User: The target is small ribosomal subunit protein bS6 from Spirochaetota.

Target sequence: MSVIVKILSAARPSAVRQKFQREEVDVTNYELIVILRINDSLESNKEKARSILQKYGVTFNSEDHWGTRRLAYMIDGEKDGCYLNWNIQAPPDAVQKVITEYRLNGDILRYLFVKVKKKKVA

Starting nanobody, numbered sequentially along the chain: QVQLVESGGGLVQPGGSLRLSCAASGSISYIVAMGWYRQAPGEQRESVASMWADDSTDYADSVKGRFTISRDNAKNTVALQMNSLKPEDTAVYYCHALVLRSGQLQSYWGQGTQVTVSS

The predicted pose of the binder on its target:
Amino acid sequence: MSVIVKILSAARPSAVRQKFQREEVDVTNYELIVILRINDSLESNKEKARSILQKYGVTFNSEDHWGTRRLAYMIDGEKDGCYLNWNIQAPPDAVQKVITEYRLNGDILRYLFVKVKKKKVA
Amino acid sequence: QVQLVESGGGLVQPGGSLRLSCAASGSISYIVAMGWYRQAPGEQRESVASMWADDSTDYADSVKGRFTISRDNAKNTVALQMNSLKPEDTAVYYCHALVLRSGQLQSYWGQGTQVTVSS
Repeated sequence: MSVIVKILSAARPSAVRQKFQREEVDVTNYELIVILRINDSLESNKEKARSILQKYGVTFNSEDHWGTRRLAYMIDGEKDGCYLNWNIQAPPDAVQKVITEYRLNGDILRYLFVKVKKKKVA
Repeated sequence: QVQLVESGGGLVQPGGSLRLSCAASGSISYIVAMGWYRQAPGEQRESVASMWADDSTDYADSVKGRFTISRDNAKNTVALQMNSLKPEDTAVYYCHALVLRSGQLQSYWGQGTQVTVSS
């Protein structure tokens, strides 16, 4: 936890100032759909896609692997694909950095970030 | 819910061109892809062209180089420009949208528009 917390605290009175930095909230919530090519690298590509998100500070609210499904449209000649559905929180600029890396992997067929409502509610 | 309205079908001679348009309305902020299918008499419905929310496109091999899918004037409208039409392109063309909603992908279809390529 390389905590940002560090030090300090007259915890009580206005503990507001103590290390509450970690709550600063510059994150945005997304539902992320990733569609992967079905091939021998499928499991490693799932892990690569996930690791790239973590590299840029993205955290996961949930991770669903929908598995192999027939694509509504053929993508790069593929009739089926493996779907991942991830609910995530992403800091500023993380999405663009992730997209830049996802584009380099030809086995990541699609990656769609859909903003969702505010995190604090429910 | 998404409603799709197509236009632009008709009768054309071989080698001619038509442009189909499809306007989506309703809960359009969750459309992740739109595209076109077609169905000729006695055949199964087949995918023709698609455009995803990131502007990526895909085409059936039989139409590559002749058909172009694009976004028209607004992001919630797609068009299919069909050039060098052949009798084999004769079919009812359907607009389709793939919508993401609460962790599920759902399909919505237009009513279909007839394209006939005949001398």

Reply: Every structure and outcome here is a computed prediction, with no binding measured.

User: The first round pairs A33W with M34V in CDR1. What happens?

Reply: Predicted affinity falls sharply. In the starting design, A33 rests against the target's Y73 and M34 only grazes it. The variant has no reliable pose. Tryptophan may be too large for the alanine's space, but the substitutions are not tested separately, and the starting design remains the incumbent.

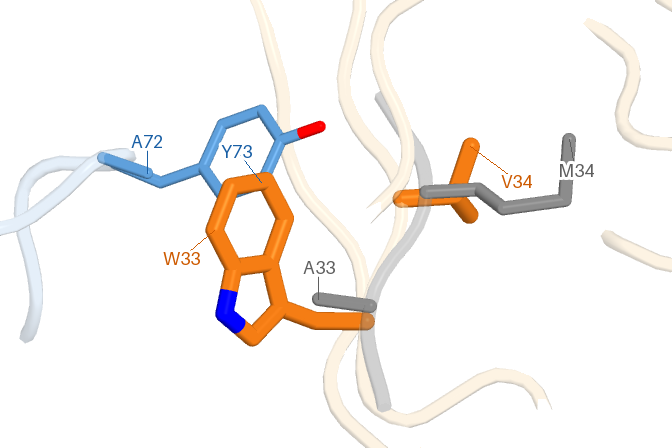
A33W and M34V overlaid on the incumbent's pose near target A72 and Y73, with old side chains gray, new ones orange and target residues blue. Only one of the repeated predictions is pictured each time, with dashes for its possible hydrogen bonds; a bond that most other predictions lack is treated as absent in the text.

User: What about S29Y, also in CDR1?

Reply: Predicted affinity is essentially unchanged. The serine has no consistent contact, and the tyrosine merely brushes the target's E31, V114, K115 and V116. Such glancing contact seems to add little, and it is not kept.

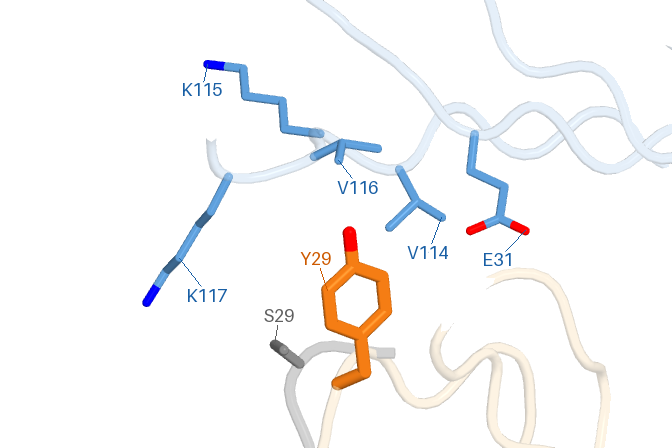
S29Y with target E31 and V114 to K117.

User: And S50Y and D58Q in CDR2, with Q104V in CDR3?

Reply: The result is a large fall in predicted affinity, with no dependable pose. In the incumbent, S50 lies against target Y73, D58 forms a salt bridge with target R110 and a hydrogen bond to the backbone of target D76, and Q104 skims target W66. Crowding at 50 or losing the charge at 58 could each explain it. All are discarded.

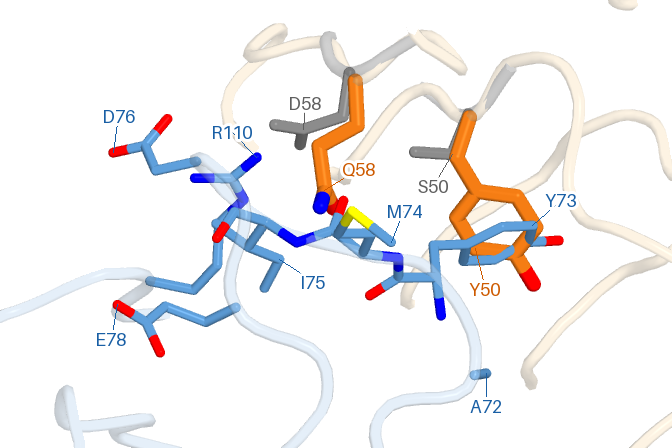
S50Y and D58Q overlaid on the incumbent's pose near target Y73, D76 and R110.

User: How does S102V in CDR3 fare?

Reply: It leaves predicted affinity about level. The serine makes no lasting contact and the valine hardly reaches target E31, so there is probably little for a hydrophobic group to bury. The incumbent stands.

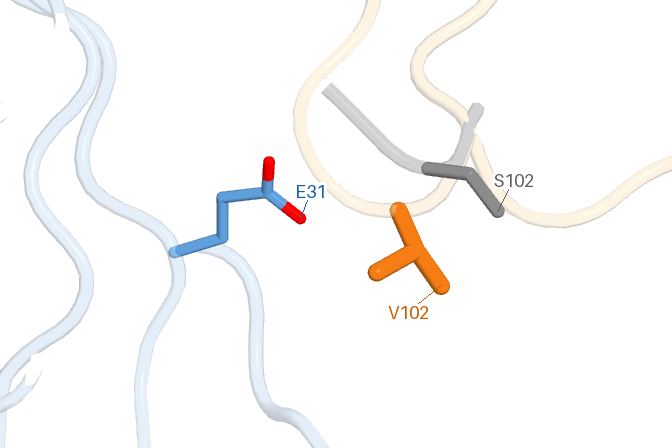
S102V beside target E31.

User: What do V99I, R101E and Q104R do in the same loop?

Reply: Again, predicted affinity holds steady. Binder positions 99 and 101 stay clear of the target, even with the charge reversed at 101, while 104 trades a faint touch on target W66 for one on E31. These positions look peripheral, and nothing is carried forward.

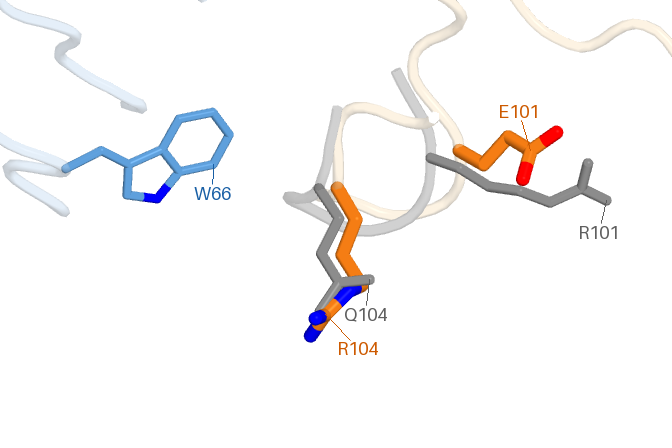
R101E and Q104R, with target W66.

User: Next come M34R, S50G and S102T, one in each CDR.

Reply: Predicted affinity rises, and this becomes the incumbent. Binder position 34 still only grazes target Y73, and 102 still has no regular partner. Glycine at 50 largely gives up the serine's contact with Y73, while the binder's framework S47 now meets that ring. The binder's S56 gains a hydrogen bond to target R110, and its H96 loses a backbone hydrogen bond to Y73. Removing the side chain at 50 may let the ring settle better, though this round cannot assign the credit.

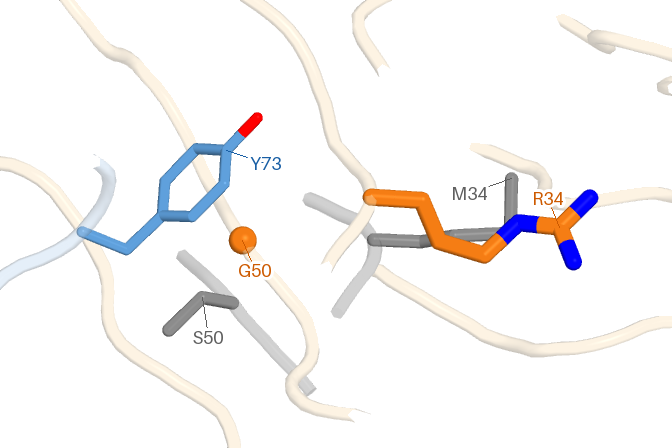
M34R and S50G around target Y73.

User: On that design, what about R34I in CDR1 with R101Y and L105P in CDR3?

Reply: Predicted affinity falls, so they are dropped. Little changes at 34 or 101. The binder's L105 lies against both W66 and Y83 of the target, whereas proline reaches only W66. New contacts, from binder D54 to target R110 and from the binder's G103 backbone to W66, apparently do not compensate. Lost aromatic contact is a plausible cause, but it is not isolated.

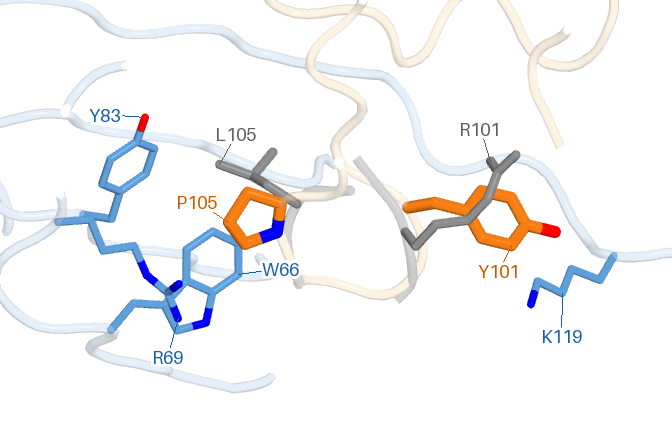
L105P and R101Y, with target W66, R69 and Y83.

User: And L105R alone?

Reply: This also brings a fall in predicted affinity, and the incumbent stays. Arginine keeps contact with target W66 and hydrogen-bonds to the backbone of target R70, but leaves Y83. Neighbors adjust: binder L100 moves from target E31 to Y83, and binder T102 bonds to target N87. Both replacements at 105 lose Y83, suggesting that leucine's branched, nonpolar shape suits this aromatic pair.

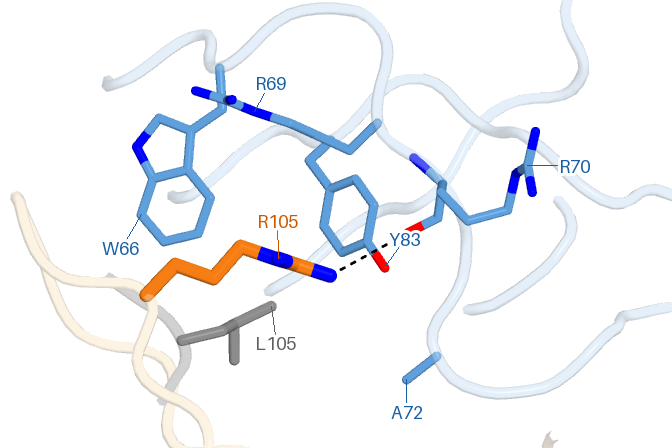
L105R among target W66, R70 and Y83.

User: What does S29Y do on the current incumbent?

Reply: This time predicted affinity rises, and the substitution is kept. The contacts do not explain why: the serine grazes target V114, and the tyrosine has no consistent partner in this prediction. A substitution's effect can evidently depend on the rest of the binder.

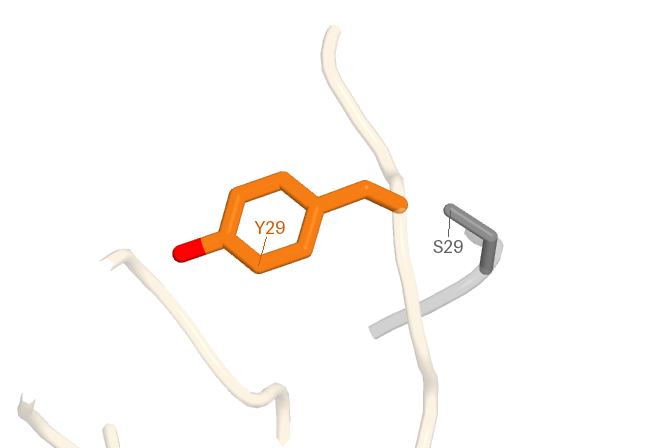
S29Y, with no target residue near enough to be drawn.

User: How about S56R and D58M in CDR2?

Reply: Together they make predicted affinity rise, giving a new incumbent. Binder position 56 exchanges serine's hydrogen bond to target R110 for one from arginine to the backbone of target L109. It also lies along R110, despite their like charges. The binder's D58 by now just rests on target M74, and methionine there covers both M74 and Y73. A flexible nonpolar chain plausibly suits those neighbors better than a carboxylate, although either substitution could be responsible.

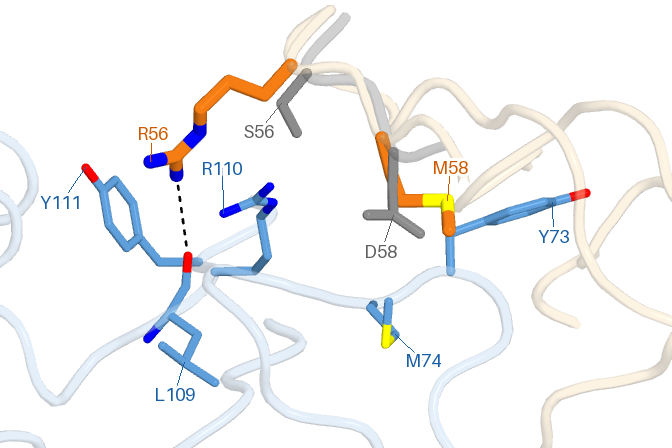
S56R and D58M with target Y73, M74, L109 and R110.

User: Staying in CDR2, what about W52V with R56Y?

Reply: Predicted affinity falls steeply. The binder's W52 spans target I35, Y73, I75 and R110, and valine retains only Y73. Tyrosine at 56 leans on target I75 and R110 and bonds to the D76 backbone instead of that of L109. Losing tryptophan's broad surface is probably costly, but the change at 56 may contribute. Neither is kept.

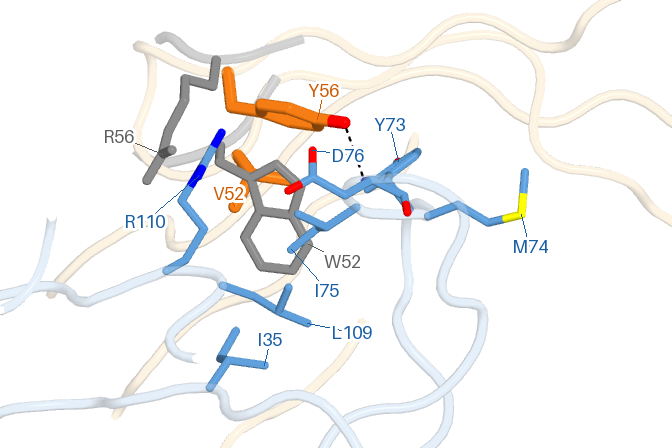
W52V and R56Y with target I35, Y73, I75, L109 and R110.

User: What does G50L do?

Reply: It causes a large fall in predicted affinity and is rejected. Glycine scarcely touches target Y73, and with leucine no convincing pose emerges. The likely reading is that the ring needs the room that glycine leaves.

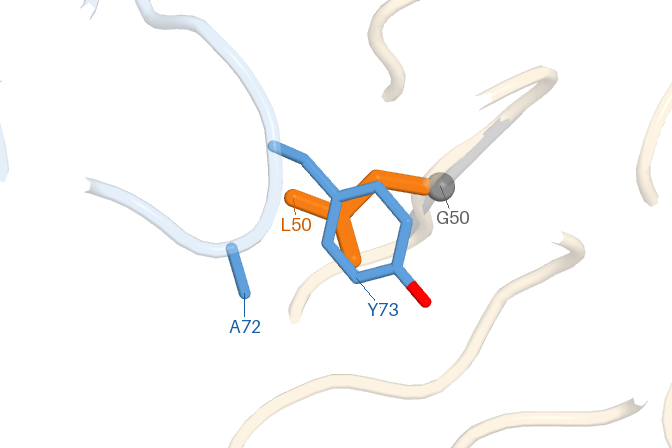
G50L overlaid on the incumbent's pose beside target A72 and Y73.

User: And R34I and G50N, together with H96Y in CDR3?

Reply: Predicted affinity falls a long way, leaving the incumbent in place. Binder position 34 remains marginal, while asparagine at 50 presses on target Y73. Tyrosine at 96 contacts target A72 and Y73, replacing histidine's hydrogen bond to Y73 with a backbone one. Some contacts appear elsewhere, but binder S47 loses Y73 and binder M58 loses target M74. Added bulk around the ring may displace it, with the blame unresolved among the substitutions.

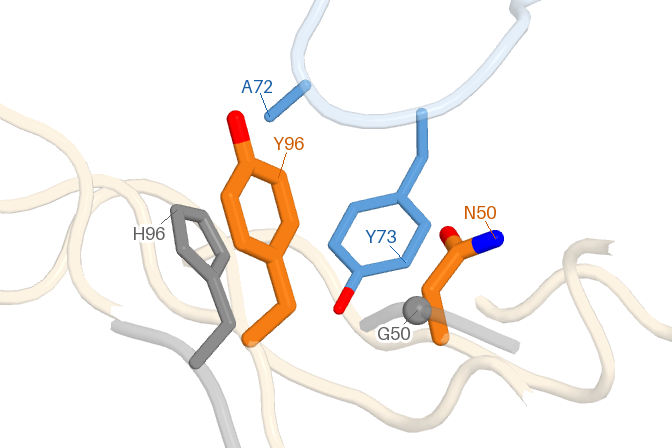
G50N and H96Y around target A72 and Y73.

User: What about G50E with G103Y in CDR3?

Reply: The fall in predicted affinity is severe, and no credible pose remains. Both binder glycines lightly touch the target, 50 at Y73 and 103 at E31 and W66. Either large side chain could clash, and glutamate may also bury a charge. Both glycines stay.

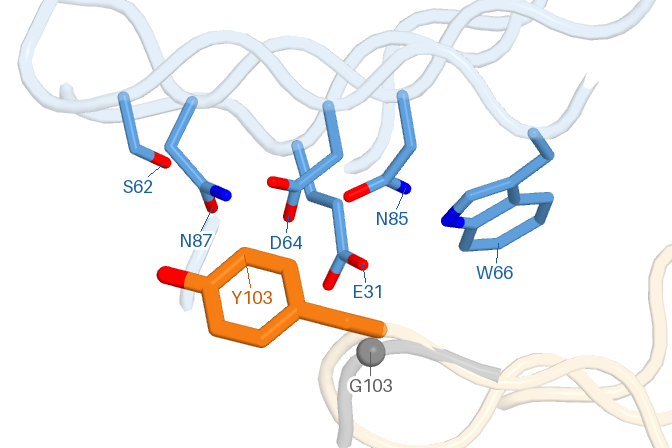
G103Y overlaid on the incumbent's pose near target E31, W66 and N85.

User: How do D54I and R56Y in CDR2 fare alongside L100Q in CDR3?

Reply: Predicted affinity falls heavily, and the set is dropped. Binder position 54 only skims target R110 and L112 either way. Tyrosine at 56 again abandons the target's L109 backbone for I75 and D76. The binder's L100 lies across target E31, I33 and V114, while glutamine hydrogen-bonds to E31 and keeps I33 but loses V114. The new polar bonds may not repay the lost ones and the lost hydrophobic contact, though no single cause is isolated.

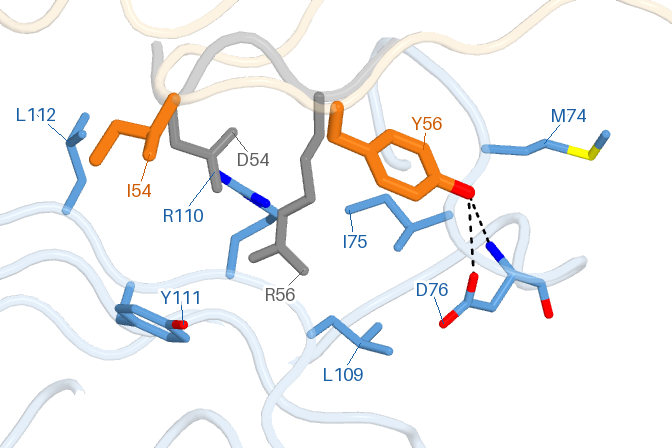
D54I and R56Y with target I75, D76, L109, R110 and L112.

User: What if G50S restores the original serine?

Reply: Even that makes predicted affinity fall sharply, so glycine remains. Serine contacts target Y73 again, but binder S47 loses that ring and binder M58 loses both Y73 and M74. A new hydrogen bond from binder R56 to target Y111 does not rescue it. This isolates glycine's value in the incumbent, which probably lies in letting its neighbors close around Y73.

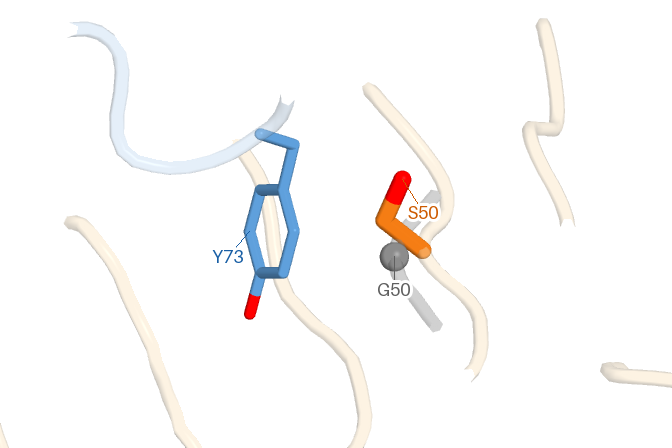
G50S beside target Y73.

User: And L100F with Q104N in CDR3?

Reply: Predicted affinity falls markedly, and neither is adopted. Phenylalanine keeps target E31 and I33 and reaches W66 and N85, but it loses V114, as glutamine did. Binder position 104 barely meets W66 before or after. That points to the fit at 100, where hydrophobicity alone seems insufficient, although Q104N cannot be excluded.

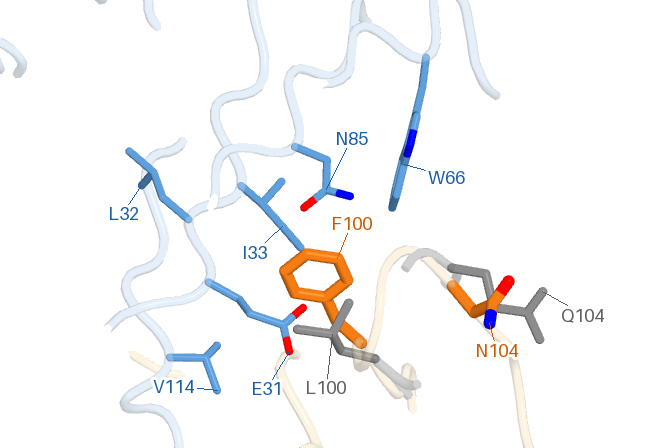
L100F and Q104N with target E31, I33, W66, N85 and V114.

User: What does Y29N do in CDR1?

Reply: Predicted affinity falls, so tyrosine stays. In the present incumbent, Y29 hydrogen-bonds to target E31 and rests on V114, contacts it lacked when first adopted. Asparagine holds neither, presumably because it is shorter and has no ring.

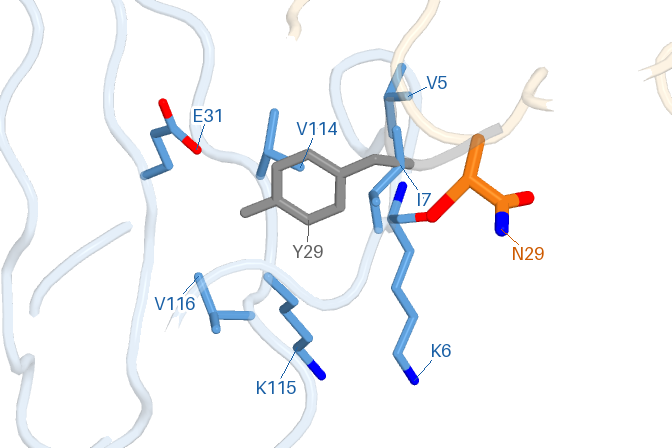
Y29N near target E31, V114, K115 and V116.

User: Which design is best overall?

Reply: The incumbent carrying S29Y, M34R, S50G, S56R, D58M and S102T. Its predicted affinity is far above that of the start, and its interface is confidently modelled.

Final sequence: QVQLVESGGGLVQPGGSLRLSCAASGSIYYIVARGWYRQAPGEQRESVAGMWADDRTMYADSVKGRFTISRDNAKNTVALQMNSLKPEDTAVYYCHALVLRTGQLQSYWGQGTQVTVSS

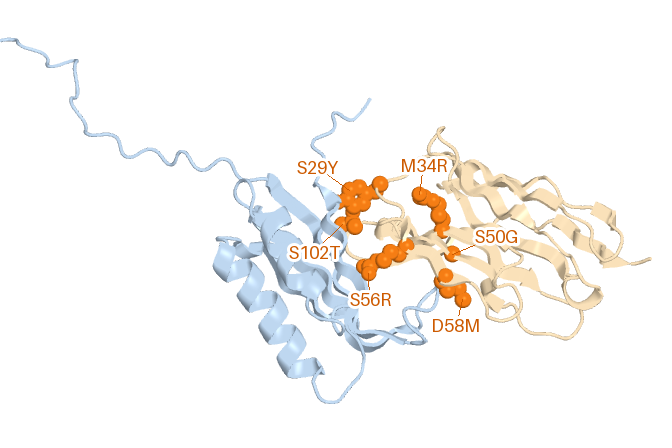
The whole final complex, with the target pale blue, the binder pale orange and side chains that differ from the start as orange spheres.

User: What does this target want from a binder?

Reply: Above all, the predictions favor a roomy but enclosed site for the target's Y73. The binder surrounds it with A33, Y37, S47, W52, M58 and H96, with hydrogen bonds from H96 and the G35 backbone, and leaves space with glycine at 50.

Along the target's strands, they favor well-fitted hydrophobic side chains: a broad tryptophan at 52 over I35, I75 and R110, leucine at 100 over I33 and V114, and leucine at 105 against W66 and Y83. The binder's V32 and A53 cover target L112, and its Y30 meets V114. Longer side chains complete the edges, with tyrosine at 29 reaching target E31 and V114, arginine at 56 reaching the L109 backbone, and methionine at 58 lying on M74. The last two are supported only as a pair.

Binder positions 99, 101, 102 and 104 appear comparatively tolerant. The predictions argue against any side chain tried at 50 and against trading away the leucines' contacts with V114 or Y83. Less certainly, since these come only in combinations, they disfavor shrinking 52, tyrosine at 56, and added bulk at 33, 96 or 103.